The target was the IrrE N-terminal-like domain-containing protein from Clostridium.

Target sequence: MNKYEKLISEAQKQRIEVIEINLGTDKPCGKCIDNMIFINSRINIKDKYCILAEELGHYHLTVGNITNQSKIENRKQECIARRWSNRKLVRILDIIRAHEAGTRNRYELAEFIGVSESFLDECINYYKAKYGTCFTIDNYTVYFEPTLGIVKMF

Starting minibinder sequence: MESLKSKLNSIEFRRELYEYLEPGIKAFVEYMKKKGIVDPDYSTELLVDVVKDTVDDMIEEYLRRR

A model of the two together, with the target as the first chain:
């Protein structure tokens, strides 16, 4: 079972129905209405995986707002949902694992993790906001500026 | 024997820690919803994620205190 199918299975266990349907565009897009998530059927599997995670983030935020009229600005709600999806699909330690596997650039990193390059860029921006200019664990340092860089110290 | 700080700075230990903690965090979130400590209609998945992110922040703060 691939990552996309596993994420669908997780959603179904929470009584969230995932429906692939032609949304009239080639763009990566989806829609969350109640407990149903519509995913554009015309896009590739990596984009479907990323979009499903984003719509799940929106679902979880919406569920949290149903009984208590949200005072959170739309921009803040979108940010919270996006951060949830970023953490769900790309953990900081997965970036190091991809580097250990021999990835040489951002394209190969995104391919290894199984997400689009644009989704990976969002994740890097999130981790930069969270950790600052770099993150250190073991003998690795992950630099977020000026571009993503991973240095192993011996 | 390695110190706790040294272990927390290990990729392998950190991964095991998160895997071990997640079921407990989920159970605690469900408990809080049942007791009315948090709104029972809030998404468990969102609350678990917030707690996990907070634990990560605490570990990073602990490691920086040197």

All structures and binding outcomes here came from prediction, and none was measured.

The first candidate made the binder edits Y42L, L46M, D53N and R64M. Tyr42 had rested on target Gly64, Leu46 on target His60 and Leu61, and Arg64 had grazed target Tyr131. Asp53 had formed salt bridges with target Arg87 and Lys130 and a hydrogen bond with target Tyr126. The candidate came out far behind the starting design in the prediction. It had no reliable placement, perhaps partly because asparagine lacked aspartate's charge.

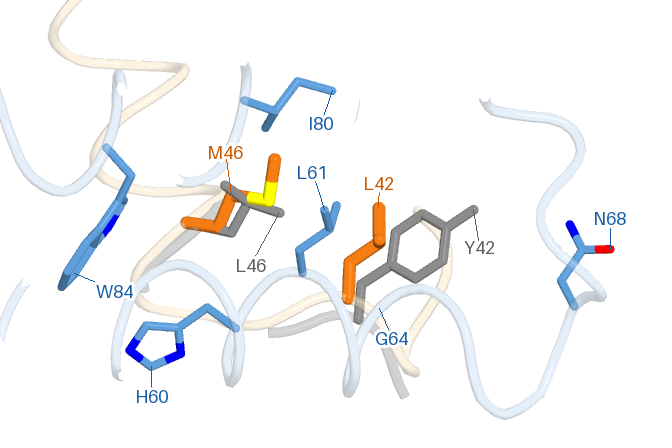
L46M and Y42L are laid onto the earlier pose near target His60, Leu61 and Gly64, with old side chains gray, new ones orange and target residues blue. Here and below, any dashes link polar atoms that lie close in one sampled model; only those that persist from model to model count as bonds in the text.

Next, L8A, S10K, R15K and D53G were applied to the starting design. Leu8 had made no steady contact, Ser10 had brushed target Ile137 and Asp138, Arg15 had hydrogen-bonded to the backbone of target Leu93, and Asp53 had paired with target Arg87 and Lys130. The prediction put this candidate far behind, without a dependable pose. Glycine may have both removed contacts and loosened the third helix.

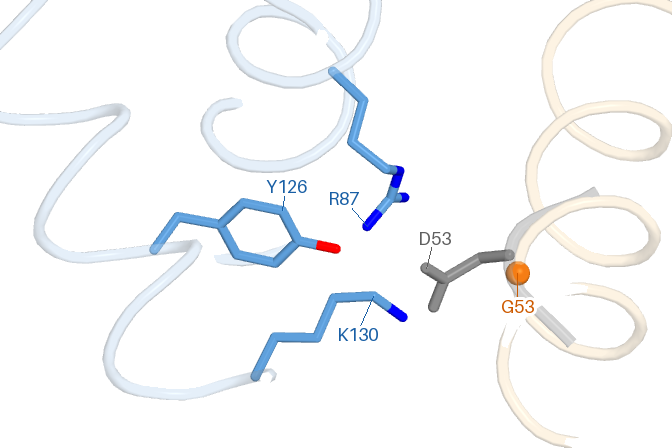
D53G is laid onto the earlier pose beside target Arg87, Tyr126 and Lys130.

The third candidate combined L8F, at a position without steady contact, with N9D, R14N and E45K. Asn9 had hydrogen-bonded to the backbone of target Asp138, Arg14 had lain against target Leu93 and Ile137, and Glu45 against target Gln14 and His60. It finished far behind in the prediction, its position unresolved. Repulsion between the new Asp9 and target Asp138 was one possible cause.

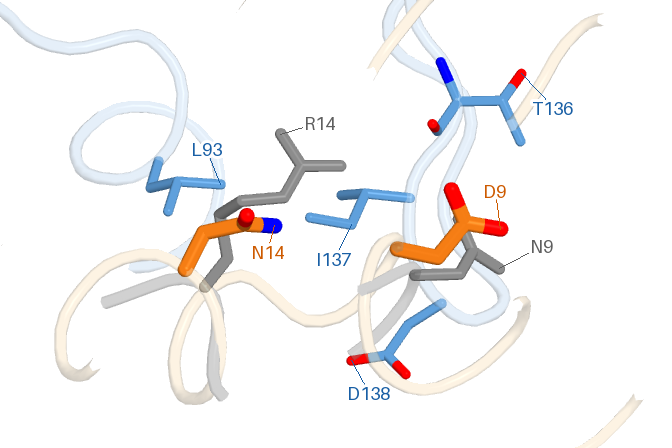
N9D and R14N are laid onto the earlier pose near target Leu93, Ile137 and Asp138.

I11V and E45M followed. Ile11 had nestled among target Ile96, Ile137, Asp138 and Tyr140, while Glu45 had touched target Gln14 and His60. This pair came out far behind in the prediction. No trustworthy complex emerged, so the contacts offered no explanation.

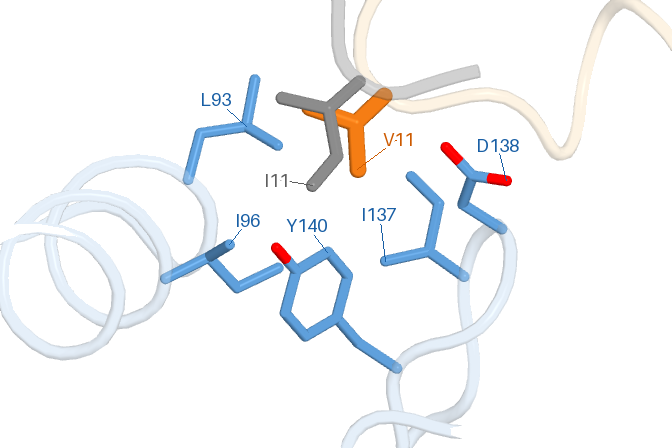
I11V is shown among target Leu93, Ile96, Ile137, Asp138 and Tyr140.

The fifth candidate carried N9Q, Y42D, L46I and E60R. Asn9 had engaged target Ile137 and Asp138, Tyr42 target Gly64, Leu46 target His60 and Leu61, and Glu60 target Tyr131 and Phe135. In the prediction it came out behind the starting design, still the running best. Its placement was uncertain, and no single edit could be blamed.

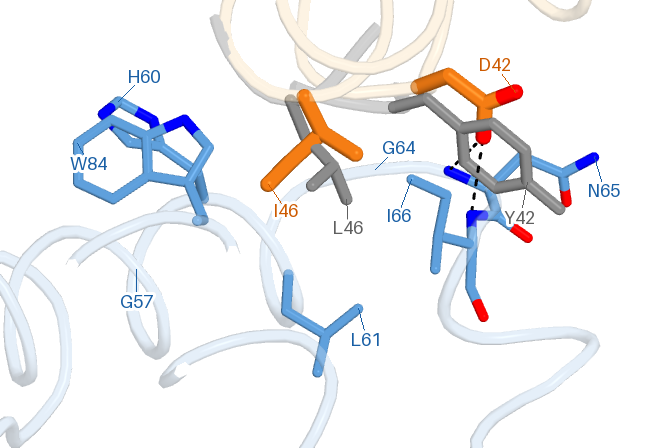
L46I and Y42D are shown near target His60, Leu61, Gly64 and Trp84.

The sixth candidate joined I11V and E45M with L46Y and D53W. Ile11 had occupied the patch around target Ile137, Glu45 and Leu46 had both touched target His60, and Asp53 had paired with target Arg87 and Lys130. It came out ahead in the prediction and became the running best, carrying all four edits forward.

Val11 kept the backbone hydrogen bond to target Asp138 and added contact with target Leu93. Met45 lay among target Glu10, Ala11, Gln14, Leu56, His60 and Trp84. Tyr46 met target His60 and Trp84, and Trp53 covered target Trp84, Arg87 and Lys88. Elsewhere, binder Arg15 gained a salt bridge to target Glu100, and binder Asp49 a hydrogen bond to target Trp84. The larger side chains probably buried more surface around that tryptophan, since aromatic rings suit both other rings and the long stems of basic residues. Because I11V and E45M had fallen behind as a pair, the gain required L46Y, D53W or both.

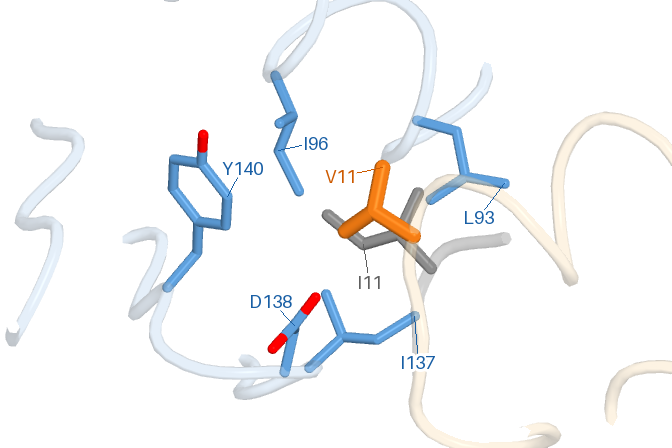
I11V is shown with target Leu93, Ile96, Ile137, Asp138 and Tyr140.

R15K and D41A were made on this new background. Arg15 had touched target Leu93 and Arg97 and paired with target Glu100, whereas Asp41 had only skimmed target Gly64. The candidate fell far behind in the prediction and found no convincing pose. Lysine kept the charge, so arginine's reach or hydrogen bonding may have mattered, though the loop edit could also have been responsible.

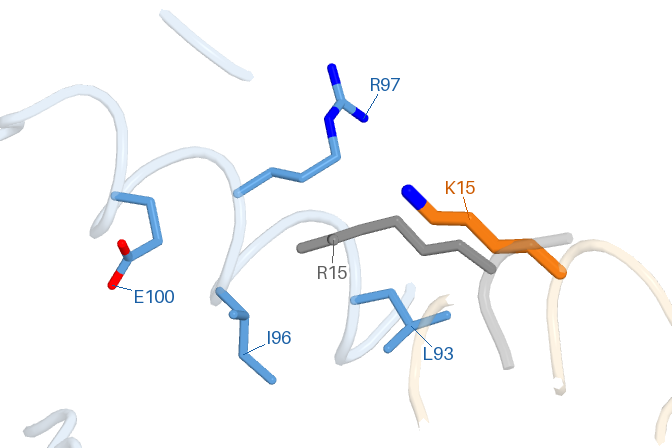
R15K is shown beside target Leu93, Arg97 and Glu100.

The eighth candidate introduced N9T, R14Q, D49E and E60D. Asn9 had bonded to target Asp138, Arg14 had touched target Ile137, and Glu60 target Phe135. Asp49 had hydrogen-bonded to target Trp84 and formed a salt bridge with target Lys88. The prediction left it far behind, with no secure placement. Glutamate's extra carbon might have disturbed the hydrogen bond, among several possibilities.

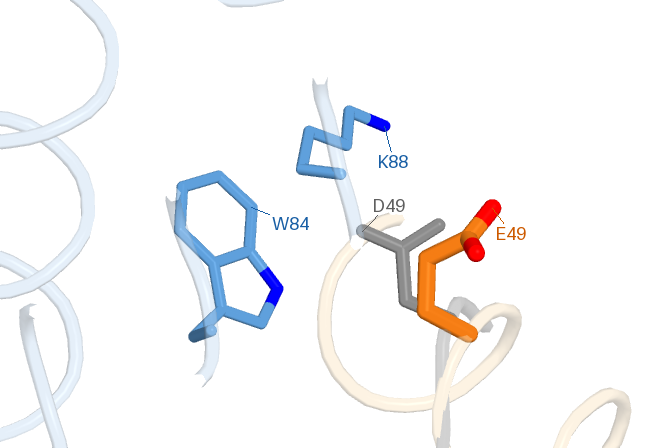
D49E is laid onto the earlier pose beside target Trp84 and Lys88.

S43N and D57E came next. Ser43, in the binder's loop, had hydrogen-bonded to target His60 and, backbone to backbone, to target Gly64. Asp57 had bridged target Arg87 and Lys130. This candidate came out far behind in the prediction and could not be placed reliably. Both edits kept polarity but added length, suggesting that at least one site had little room to spare.

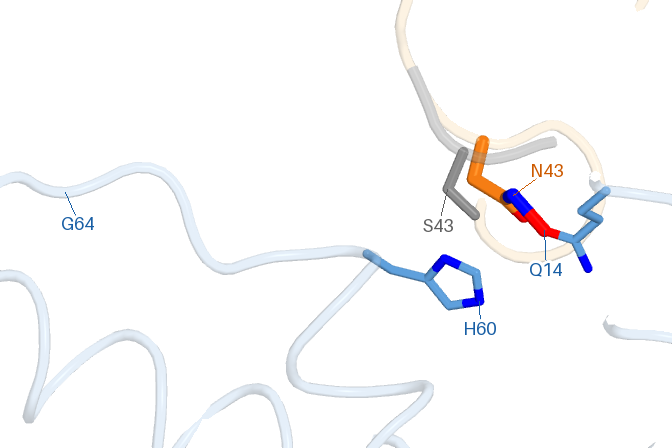
S43N is shown with target Gln14, His60 and Gly64.

The tenth candidate contained D41M, D49N, E60D and R64F. Asp41 had grazed target Gly64, Asp49 had engaged target Trp84 and Lys88, and Glu60 had rested on target Phe135, which binder Arg64 only brushed. It landed far behind in the prediction. With no credible pose to inspect, the cause stayed unclear.

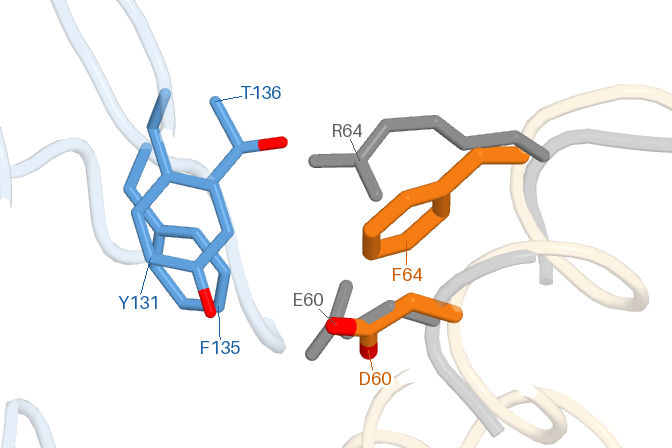
R64F and E60D are laid onto the earlier pose near target Tyr131, Phe135 and Thr136.

S10N and E12D altered the turn into the binder's second helix. Ser10 had lightly touched target Asp138, and Glu12 had lacked a steady partner. The pair came out ahead in the prediction, and both edits entered the running best. Asn10 still only grazed target Asp138 and Asp12 made no lasting contact, so the interface did not explain the gain. An effect on the turn's shape was conceivable.

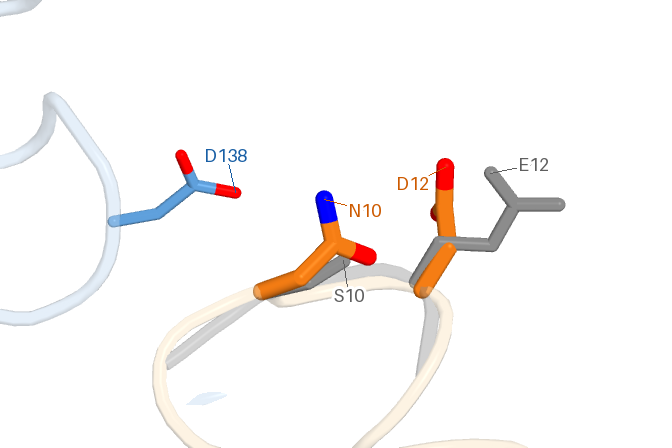
S10N and E12D are shown near target Asp138.

The twelfth candidate made E19K in the second helix and P40E in the loop, where neither old residue had steadily touched the target. The prediction placed it far behind, with no settled pose. Losing proline's stiffness or reversing a helix charge may have disturbed the binder's own shape.

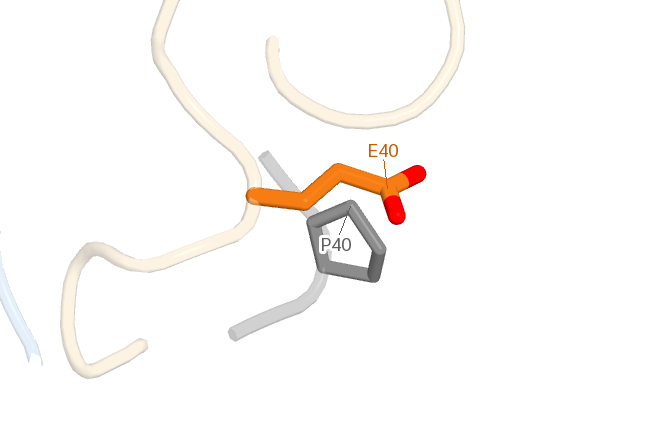
P40E is shown with no target residue close enough to draw.

N9Y, R15N, E60N and R64Q were then tried together. Asn9 had bonded to the backbone of target Asp138, Arg15 had engaged target Leu93, Arg97 and Glu100, Glu60 had touched target Phe135, and Arg64 had skimmed target Phe135 and Thr136. The candidate came out far behind in the prediction.

The binder shifted. Tyr9 met target Leu93, Asp138 and Tyr140, Asn15 hydrogen-bonded to target Arg91, Asn60 touched target Ile137, and Gln64 bonded to the backbone of target Thr136. However, binder residues 9 and 11 lost their hydrogen bonds to target Asp138, and binder Val11 and Arg14 left target Ile137. The new contacts apparently could not make up for these losses.

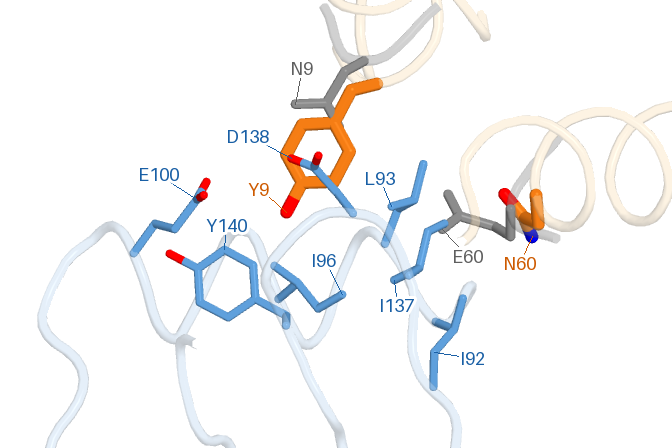
N9Y and E60N are shown near target Leu93, Ile137, Asp138 and Tyr140, with the old binder laid onto the new pose.

The fourteenth candidate carried N10D, K26D, D49Q and D56N. Asn10 had brushed target Asp138, Lys26 had made no steady contact, Asp49 had engaged target Trp84 and Lys88, and Asp56 had paired with target Arg87. It ended far behind in the prediction, lacking a reliable pose. Losing the charge at binder position 56, or placing an acid near target Asp138, may have contributed.

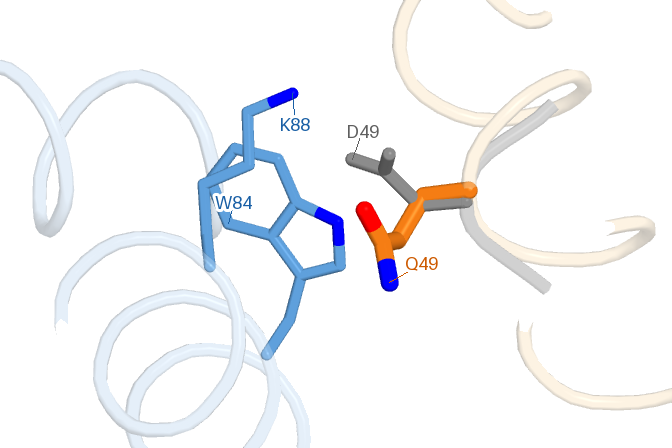
D49Q is laid onto the earlier pose beside target Trp84 and Lys88.

D49S and D56S replaced two acids on the third helix. Asp49 had linked to target Trp84 and Lys88, and Asp56 to target Arg87. In the prediction this candidate came out far behind, and its placement was unclear. Removing two salt bridges from one basic patch was a plausible cost.

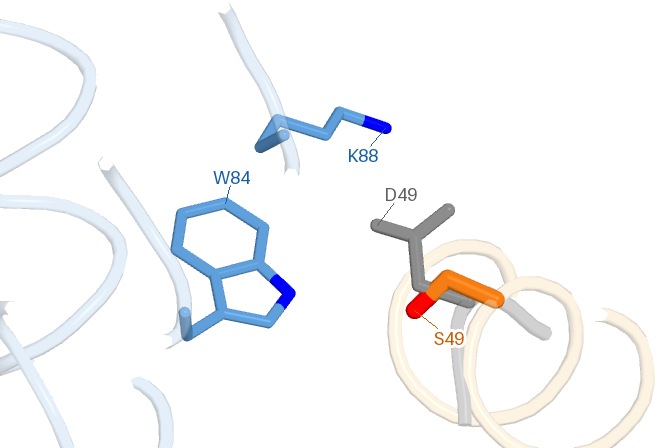
D49S is laid onto the earlier pose beside target Trp84 and Lys88.

The sixteenth candidate paired T44S with D49S. Thr44 had leaned on target Gln14 and hydrogen-bonded to it through the binder's backbone, while Asp49 had engaged target Trp84 and Lys88. The prediction put it ahead, and it became the running best.

Ser44 kept the backbone bond, and Ser49 kept the hydrogen bond to target Trp84 without the salt bridge. Neither gained a contact that explained the improvement. Still, the charge at binder position 49 was evidently dispensable here, which cast suspicion on D56S in the previous candidate, unless T44S was compensating.

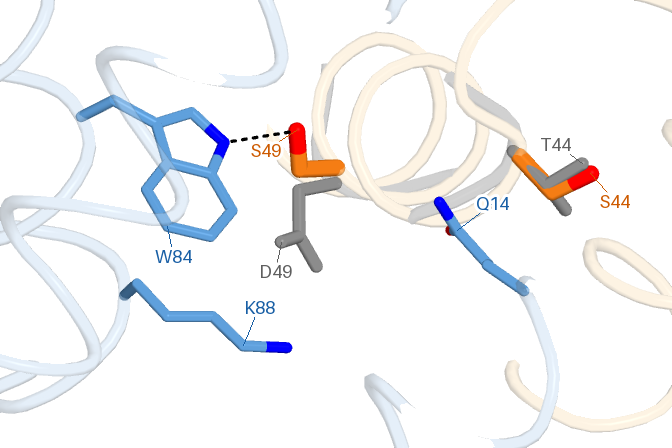
D49S and T44S are shown with target Gln14, Trp84 and Lys88.

R15Y, S43V, Y46F and W53F followed. Arg15 had engaged target Leu93, Arg97 and Glu100, Ser43 had hydrogen-bonded to target Gln14, His60 and Gly64, and Tyr46 and Trp53 had both lain against target Trp84. This candidate dropped far behind in the prediction, with no dependable complex. Valine lacked serine's hydroxyl and the smaller aromatics offered less surface, either of which might have hurt.

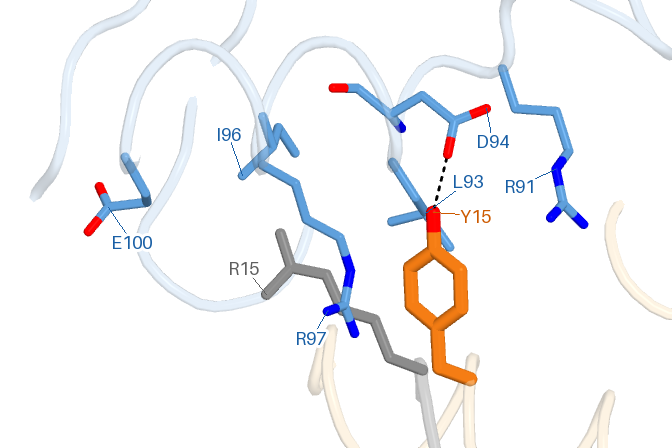
R15Y is shown near target Arg91, Leu93, Arg97 and Glu100.

The eighteenth candidate made Y42E and E60D. Tyr42 had rested on target Asn65, and Glu60 on target Phe135. It came out about level in the prediction and was not carried forward. Glu42 touched target Gly64 and Asn65, bonding to the latter's backbone, and Asp60 still reached target Phe135. Binder Ser43 lost its backbone bond to target Gly64, so gains and losses may have cancelled.

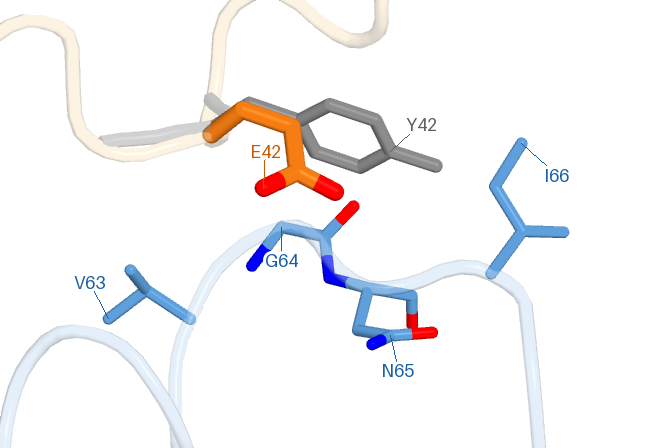
Y42E is shown beside target Val63, Gly64, Asn65 and Ile66.

Another candidate combined R15E and T54A. Arg15 had bonded to the backbone of target Leu93 and paired with target Glu100 while lying near the like charge of target Arg97. Thr54 had made no steady contact. The prediction was roughly a tie, and the running best stayed. Glu15 formed salt bridges with target Arg91 and Arg97, binder Asp12 also paired with target Arg97, and Ala54 had no steady partner. One set of charge pairs seemed to have replaced another.

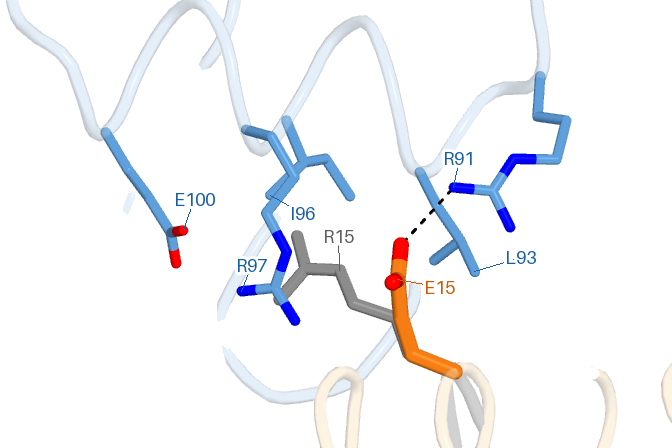
R15E is shown with target Arg91, Arg97 and Glu100.

The overall best was the sixteenth candidate, which came out far ahead of the starting design in the prediction and had a confidently modelled interface. It carried S10N, I11V, E12D, T44S, E45M, L46Y, D49S and D53W.

Final sequence: MESLKSKLNNVDFRRELYEYLEPGIKAFVEYMKKKGIVDPDYSSMYLVSVVKWTVDDMIEEYLRRR

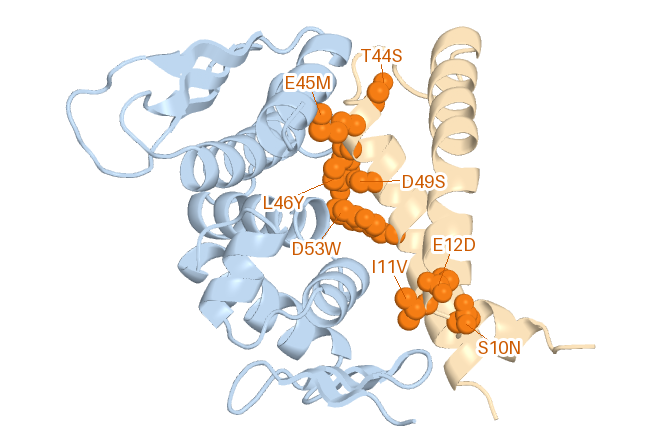
The whole final complex is shown with the target pale blue, the binder pale orange and side chains that differ from the start as orange spheres.

The predictions favored a binder that covered the surface around target His60 and Trp84 with large side chains: a flexible, nonpolar Met45 and the aromatic Tyr46 and Trp53, which arrived together. Beside these they favored small polar residues, with binder Ser43, Ser44 and Ser49 supplying side-chain or backbone hydrogen bonds to target Gln14, His60, Gly64 and Trp84. Acids at binder positions 56 and 57 complemented target Arg87 and Lys130.

At a second patch, the favored designs held target Asp138 through backbone hydrogen bonds from binder Asn9 and Val11, with a compact hydrophobic side chain at position 11 against target Leu93, Ile137 and Tyr140. Binder position 15 accommodated arginine or glutamate, each finding opposite charges, while position 42 tolerated glutamate and position 60 aspartate.

The predictions disfavored candidates that replaced binder Asn9 or Ser43, neutralized Asp56, lengthened Asp57, trimmed the two aromatics, or changed Glu19 and Pro40 away from the interface. Each of those edits came with others, so these cautions applied most firmly to the combinations tried.